The target is Sm protein B.

Target sequence: MVLPLDVLDDNLESRMRLILKDGRRLRGEFIGYDQYMNVVLEDTEEETDESTRRLGTVVLRGNNVVSMVLDE

Starting nanobody, numbered sequentially along the chain: QVQLQESGGGLVQAGGSLRLSCAASGRTDSILAMGWFRQAPGKEREFVAAVRLLSGRTYYADSVKGRFTISRDNAKNTVFLQMNSLKPEDTAVYYCAGSTGVYKLGLESIYDYWGKGTQVTVSS

Every structure and binding outcome here comes from prediction, and none has been measured.

## Variant 1

We begin in the binder's CDR3 with Gly101Ser and Tyr103Leu, a pair computed to be neutral. Ser101 rests against target Asp34, which glycine only grazed. Leu103 covers the same strand residues as the tyrosine, target Ile31, Gly32 and Val40, suggesting that this greasy patch does not require an aromatic ring. The starting design remains the parent sequence, the one to which we add new swaps.

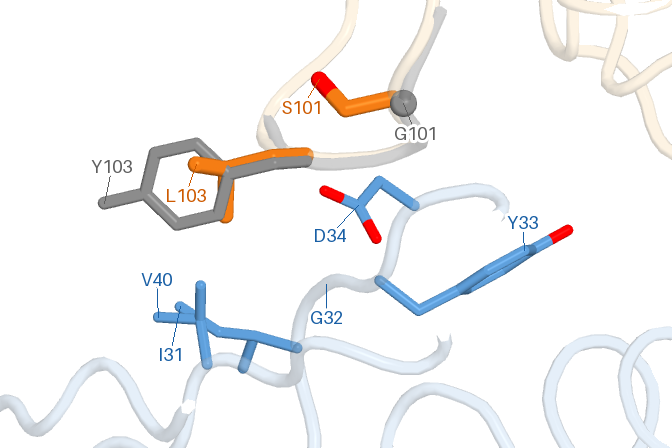
Tyr103Leu and Gly101Ser beside target Ile31, Asp34 and Val40, with old side chains gray, new ones orange and target residues blue. Dashes in these pictures mark polar contacts in a single prediction; the text goes by what most predictions agree on, which may be fewer bonds.

## Variant 2

Ile31Leu in CDR1 and Leu54Ser in CDR2 are computed to be strongly unfavorable, and the binder has no reliable placement. Its Ile31 made no stable contact, whereas its Leu54 lay against Leu5 and Asp9 on the target's helix. Losing that nonpolar cover to a small, polar serine is the likelier cause, though the swaps are not separated. We keep neither.

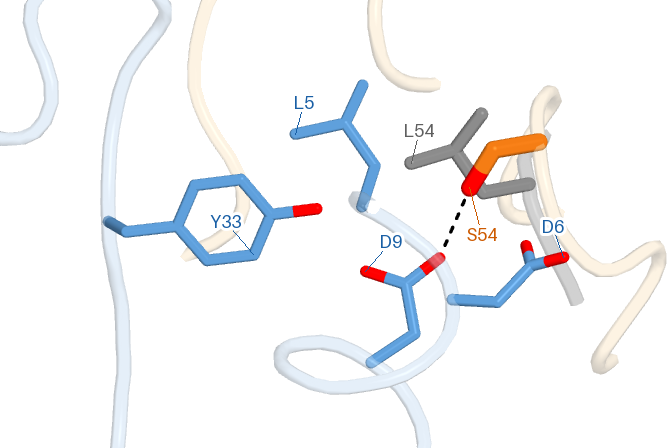
Leu54Ser with target Leu5, Asp6, Asp9 and Tyr33.

## Variant 3

With Ser30Leu in CDR1 and Arg52Leu in CDR2, the computed result is strongly unfavorable. Binder position 30 only skims target Gln35 either way. Arg52, however, formed a salt bridge with target Asp9, hydrogen-bonded to its backbone and leaned on target Leu12. Leucine merely touches the aspartate. Binder Arg57 picks up the backbone bond and pairs with target Glu13, but apparently cannot compensate. The parent sequence stands.

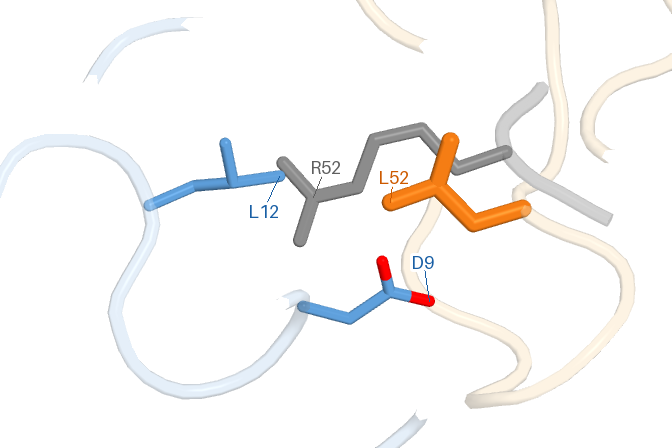
Arg52Leu next to target Asp9 and Leu12.

## Variant 4

Next come Arg57Tyr in CDR2 and Gly101Ile in CDR3, together computed to be favorable. Neither residue at binder position 57 holds a lasting contact, while Ile101 settles against target Asp34. Binder Leu54 also reaches target Tyr33 and binder Arg52 presses closer on target Asp9, although binder Val102 leaves target Leu12. Fuller packing may explain the gain, but we cannot divide the credit. This becomes the parent sequence.

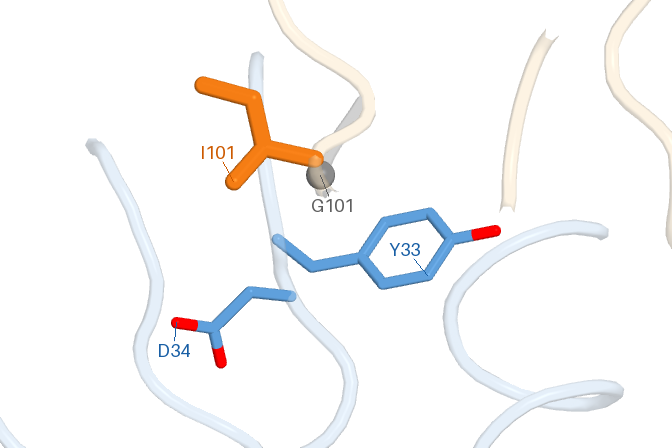
Gly101Ile beside target Tyr33 and Asp34.

## Variant 5

Leu32His in CDR1, paired with Leu54Met, is computed to be highly unfavorable. Binder Leu32 lay on target Tyr33 and Asp34, but histidine meets only target Gln35. Met54 stays on the helix, adding target Asp6 while giving up Tyr33. Two leucines have thus come off the same aromatic residue, a plausible reason for the drop. Both swaps are discarded.

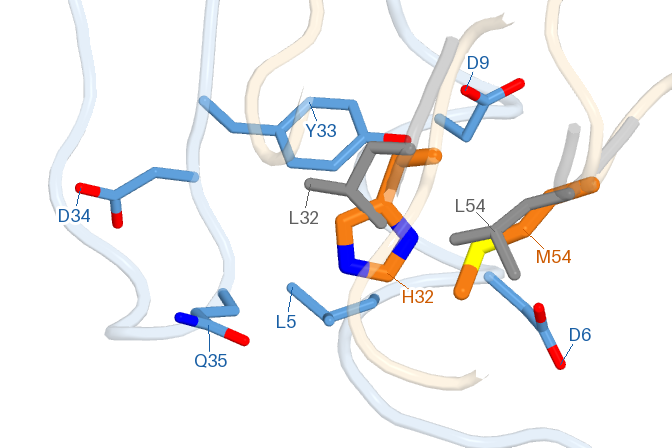
Leu54Met and Leu32His among target Leu5, Asp9, Tyr33 and Gln35.

## Variant 6

For Leu32Lys with Tyr103Gln, the computed effect is again strongly unfavorable, and no dependable binding arrangement emerges. Previously, binder Leu32 covered target Tyr33 and Asp34, and binder Tyr103 covered target Ile31, Gly32 and Val40. Lysine and glutamine are costly to strip of water, so either could spoil a contact that relies on nonpolar surface. Neither carries forward.

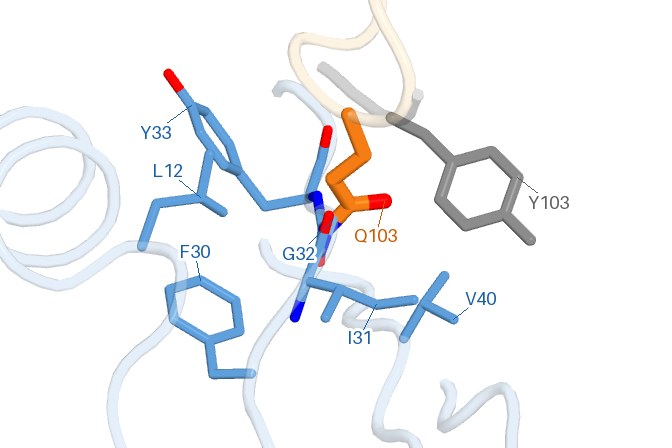
Tyr103Gln, laid onto the earlier design's pose, near target Ile31, Gly32 and Val40.

## Variant 7

Ile101Trp and Tyr103Leu, both in CDR3, are computed to be favorable. Isoleucine reached only target Asp34, but the broad tryptophan ring spreads over target Gly32, Tyr33, Asp34, Asn38 and Val40. Having no side chain, that glycine probably leaves room for a flat ring. Leu103 preserves the tyrosine's contacts and was part of neutral variant 1, so tryptophan is the likelier contributor. Both enter the parent sequence.

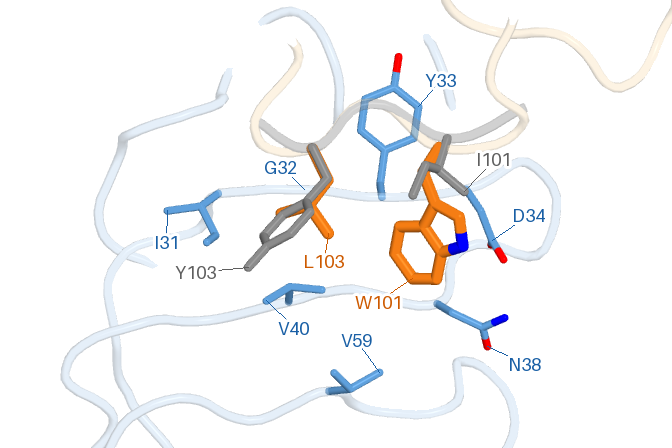
Ile101Trp and Tyr103Leu over target Ile31, Gly32, Tyr33, Asp34, Asn38 and Val40.

## Variant 8

Combining Asp29Gln in CDR1 with Leu103Gln is computed to be unfavorable. Binder position 29 stays at the fringe, brushing target Gln35. Gln103 loosens the hold that leucine had on target Ile31, Gly32 and Val40, even as binder Trp101 adds target Val39. An amide is about leucine's size, so the problem here may be polarity. We retain the parent sequence.

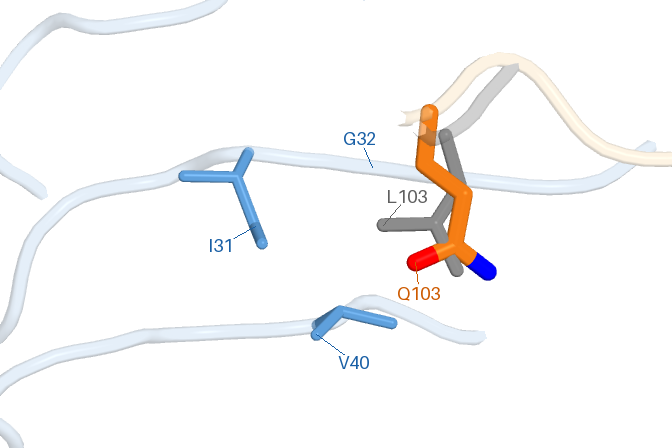
Leu103Gln facing target Ile31, Gly32 and Val40.

## Variant 9

Now take Leu54His and Leu103Phe, which are computed to be markedly unfavorable. Phe103 keeps all of leucine's partners. His54 holds target Leu5 but trades target Tyr33 for Asp6. Binder Arg52 also loses target Leu12 and its bond to the target Asp9 backbone, while binder Lys104 gains contact with target Glu13. The losses point toward CDR2, without clearing the phenylalanine. Neither swap stays.

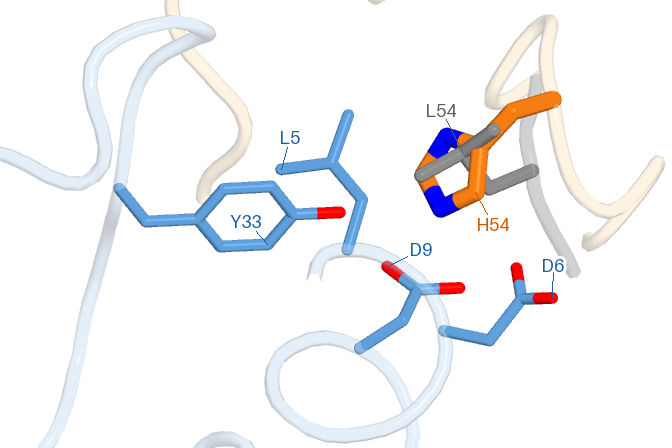
Leu54His with target Leu5, Asp6, Asp9 and Tyr33.

## Variant 10

Asp29Arg plus Leu103Gly gives a strongly unfavorable computed outcome. Despite the reversed charge, binder position 29 still just skims target Gln35. Gly103 loses target Val40 and scarcely meets target Ile31 and Gly32, and binder Arg52 loses its backbone bond to target Asp9. Removing the leucine probably uncovers the hydrophobic patch and makes CDR3 more flexible. The parent sequence is unchanged.

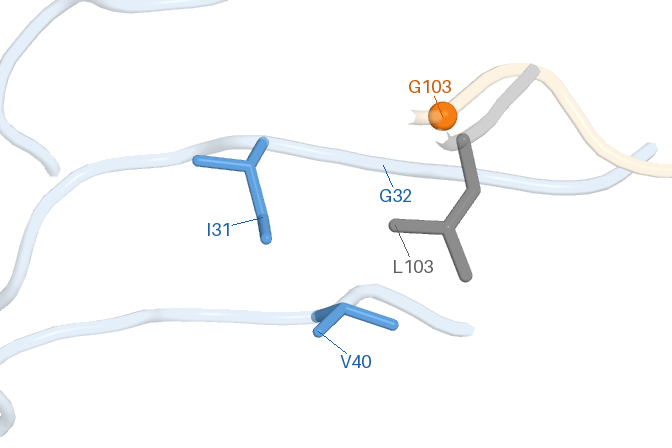
Leu103Gly opposite target Ile31, Gly32 and Val40.

## Variant 11

The neighboring CDR2 swaps Leu54Pro and Ser55Thr are computed to be unfavorable. Thr55 keeps serine's hydrogen bond to target Asp9, as its hydroxyl allows, and adds some packing there. Pro54 also sits on that aspartate, abandoning target Leu5 and Tyr33. Extra contact with a charged residue seems a poor exchange for two hydrophobic partners, and proline may also constrain the loop. We drop the pair.

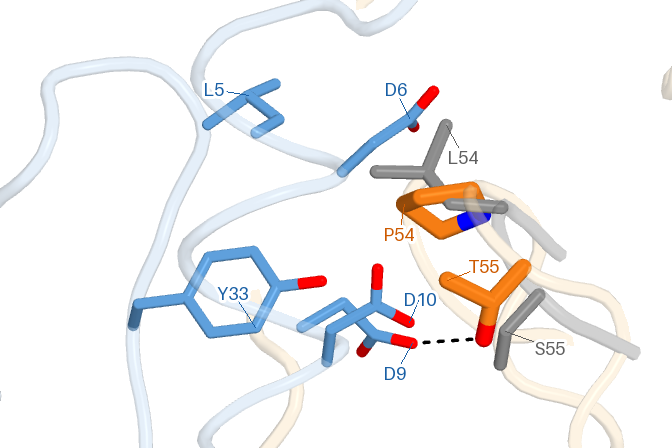
Leu54Pro and Ser55Thr near target Leu5, Asp9 and Tyr33.

## Variant 12

Leu54Ser together with Trp101Gly is computed to be severely unfavorable, leaving the binder's position uncertain. The leucine's contacts were target Leu5 and Tyr33, and the tryptophan spanned the strands from target Gly32 to Val40. Shrinking both removes much nonpolar surface, which probably explains the result. Serine at binder position 54 accompanied the same uncertainty in variant 2. Neither swap is adopted.

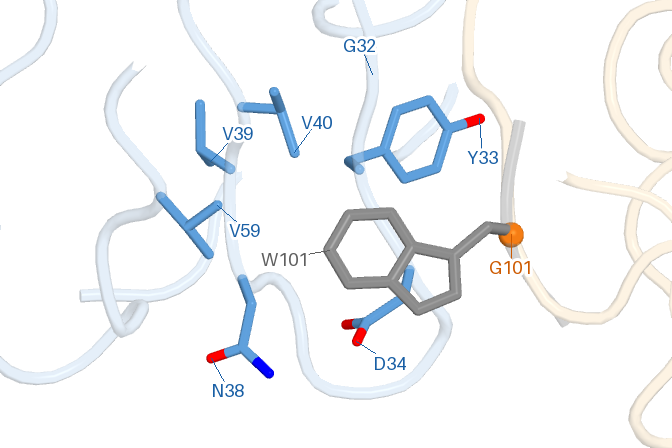
Trp101Gly against target Gly32, Tyr33, Asp34, Asn38 and Val40.

## Variant 13

When Arg52His is joined by Val102Ile in CDR3, the computed effect is strongly unfavorable, with no trustworthy complex. Histidine is shorter than arginine and mostly uncharged, a poor replacement in the salt bridge to target Asp9. Binder Val102 lay against target Tyr33, the two backbones sharing a hydrogen bond, and a larger side chain might disturb that fit. Either swap could be responsible, and the parent sequence stays.

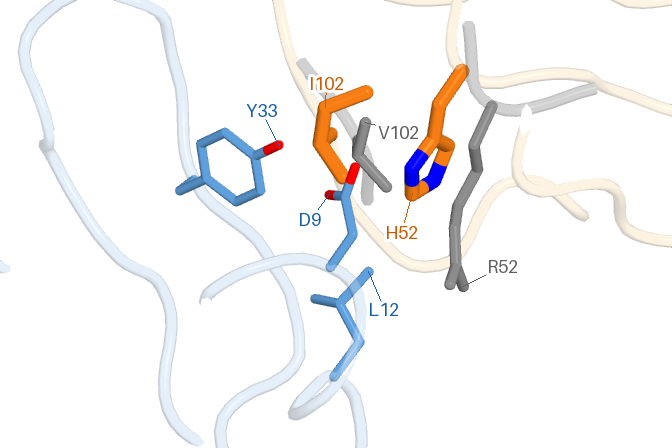
Val102Ile and Arg52His with target Asp9, Leu12 and Tyr33.

## Variant 14

Asp29Asn and Trp101His are computed to be very unfavorable. Asn29 loses what was only a faint contact with target Gln35. His101 retains target Asp34 but lets go of target Gly32, Tyr33, Asn38 and Val40. The smaller, more polar ring seems unable to cover the surface that tryptophan spans. We leave both behind.

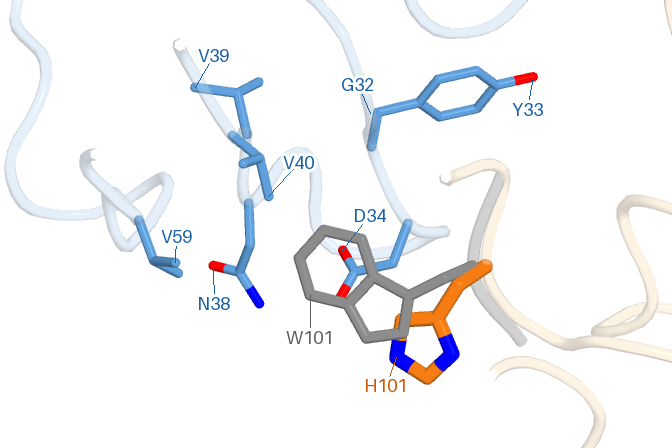
Trp101His over target Gly32, Tyr33, Asp34, Asn38 and Val40.

## Variant 15

Here we have Leu54Val and, in CDR3, Thr100Leu, computed to make little difference. Val54 keeps target Leu5 and exchanges target Tyr33 for Asp6 and Asp9. Binder position 100 only brushes target Tyr33, Asp34 and Gln35, before and after. Binder Arg52 loses its backbone bond to target Asp9, so neither that bond nor position 54's contact with the tyrosine looks indispensable. A compact branched side chain appears tolerable at 54, but the parent sequence remains.

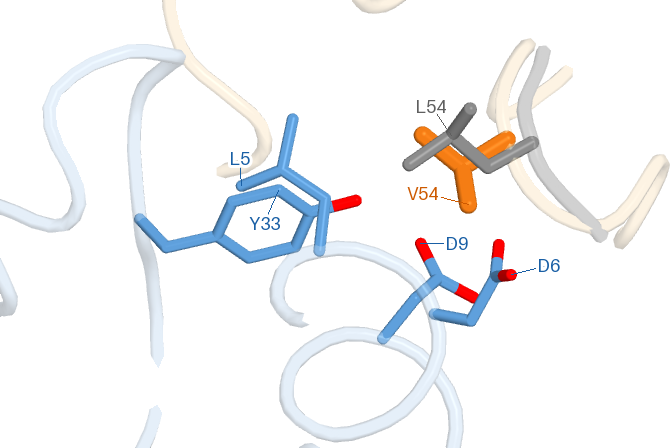
Leu54Val beside target Leu5, Asp6, Asp9 and Tyr33.

## Variant 16

Within CDR2, Arg52Lys and Leu54Phe are computed to be strongly unfavorable. Lys52 keeps the salt bridge to target Asp9, but not the backbone bond or the contact with target Leu12. Phe54 finds no stable partner, and binder Ser55 loses its hydrogen bond to the aspartate. Preserving charge is not enough in this pair, perhaps because lysine lacks arginine's broad bonding group or because the ring displaces the loop. Neither is kept.

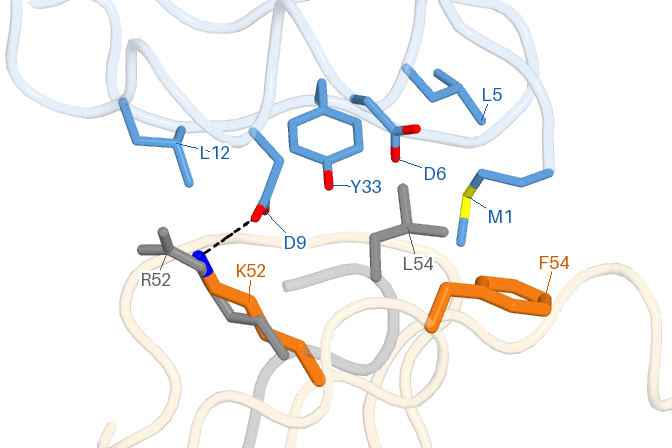
Arg52Lys and Leu54Phe among target Leu5, Asp9, Leu12 and Tyr33.

## Variant 17

Trp101Tyr with Val102Phe is computed to be heavily unfavorable, and the binder cannot be placed with confidence. Tyrosine offers a smaller ring than the tryptophan that covered the target's strands. Phenylalanine puts much more bulk where valine sat backbone to backbone with target Tyr33. Crowding is plausible, but we have no reliable new contacts to check it against. The parent sequence holds.

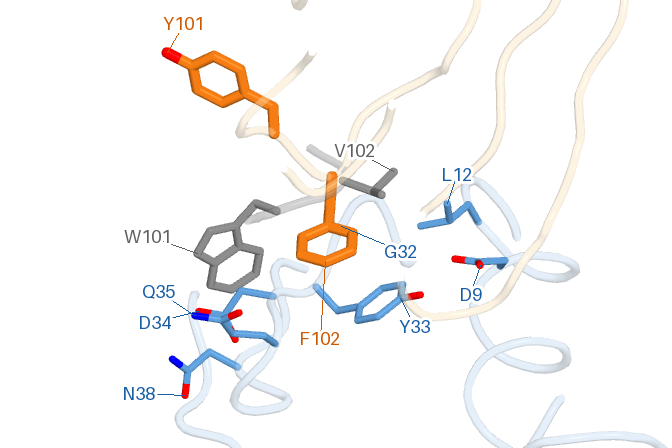
Trp101Tyr and Val102Phe near target Leu12, Gly32, Tyr33 and Asp34.

## Variant 18

The computed outcome for Leu54Phe with Ser55Lys is strongly unfavorable. Phe54 touches target Leu5 but not Tyr33, and binder Leu32 slips off target Gln35. Lys55 gives up serine's hydrogen bond to target Asp9 and forms salt bridges with target Asp6 and Asp10. Those pairs look attractive, but if exposed to water they may contribute too little to offset the lost fit. Both swaps are set aside.

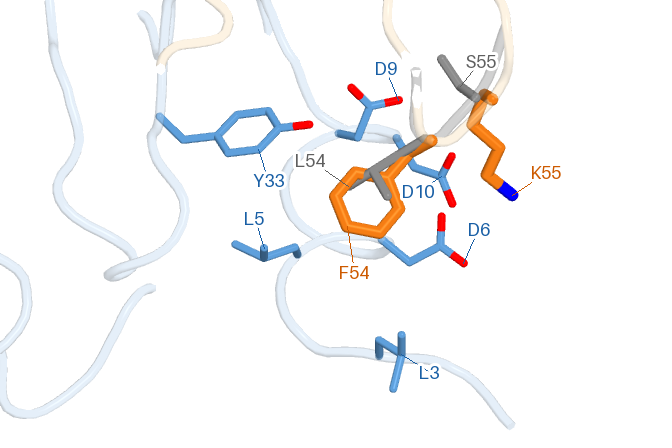
Leu54Phe and Ser55Lys with target Leu5, Asp6, Asp9 and Asp10.

## Variant 19

Trp101Gly and Leu103Tyr restore the original CDR3 and are computed to be unfavorable. Tyr103 covers target Ile31, Gly32 and Val40 just as leucine does, while Gly101 only grazes target Tyr33 and Asp34. Since only position 101 loses contacts, this supports the inference that tryptophan supplies much of the parent sequence's advantage. We keep the parent sequence.

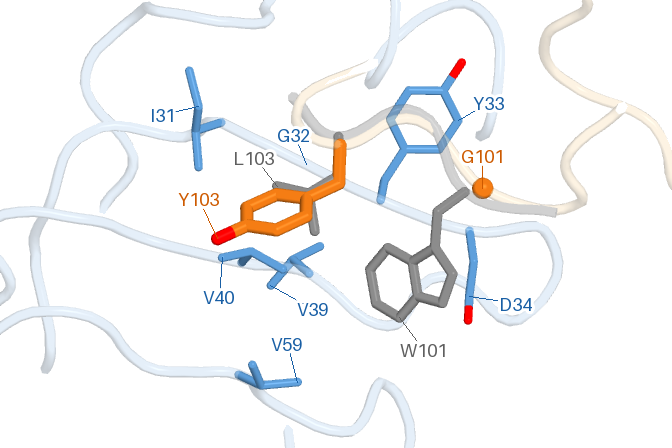
Trp101Gly and Leu103Tyr facing target Ile31, Gly32, Tyr33, Asp34 and Val40.

## What the target wants

The best design is variant 7, which differs from the start by Arg57Tyr, Gly101Trp and Tyr103Leu. It is computed to be more favorable than the starting nanobody, and its interface is predicted with confidence.

Final sequence: QVQLQESGGGLVQAGGSLRLSCAASGRTDSILAMGWFRQAPGKEREFVAAVRLLSGYTYYADSVKGRFTISRDNAKNTVFLQMNSLKPEDTAVYYCAGSTWVLKLGLESIYDYWGKGTQVTVSS

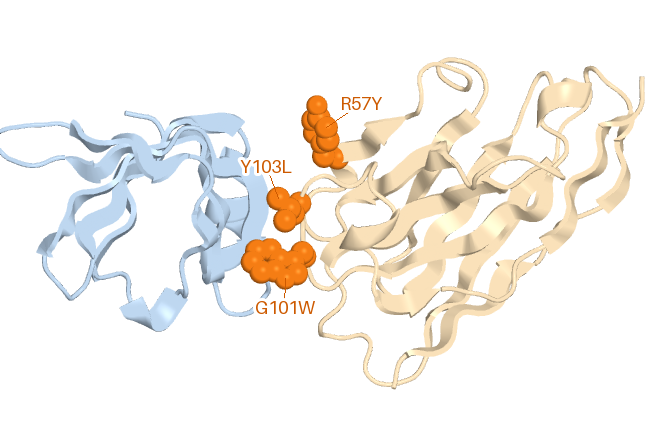
The whole final complex, with the target pale blue, the binder pale orange and side chains that differ from the start as orange spheres.

Because the swaps come in pairs, advice on any single position is an inference. On the target's strands, the predictions favor broad hydrophobic cover from CDR3: tryptophan at binder position 101, and leucine or tyrosine at 103 over target Ile31, Gly32 and Val40. Between them, binder Val102 bonds to the backbone of target Tyr33. Binder Leu32 adds packing on that tyrosine, and binder Lys104, never swapped, pairs with target Glu42.

On the target's helix, the predictions favor arginine at binder position 52 and a small hydroxyl side chain at 55, both engaging target Asp9. Position 54 suits leucine, or perhaps valine, against target Leu5.

They disfavor shrinking the binder's tryptophan, replacing Arg52, putting polar residues at 32 or 103 or glycine at 103, enlarging Val102, and placing serine, proline, methionine or an aromatic ring at 54. New salt bridges do not rescue the variants that lose their existing fit, so the predictions favor preserving the arrangement around target Asp9 while covering the strands closely.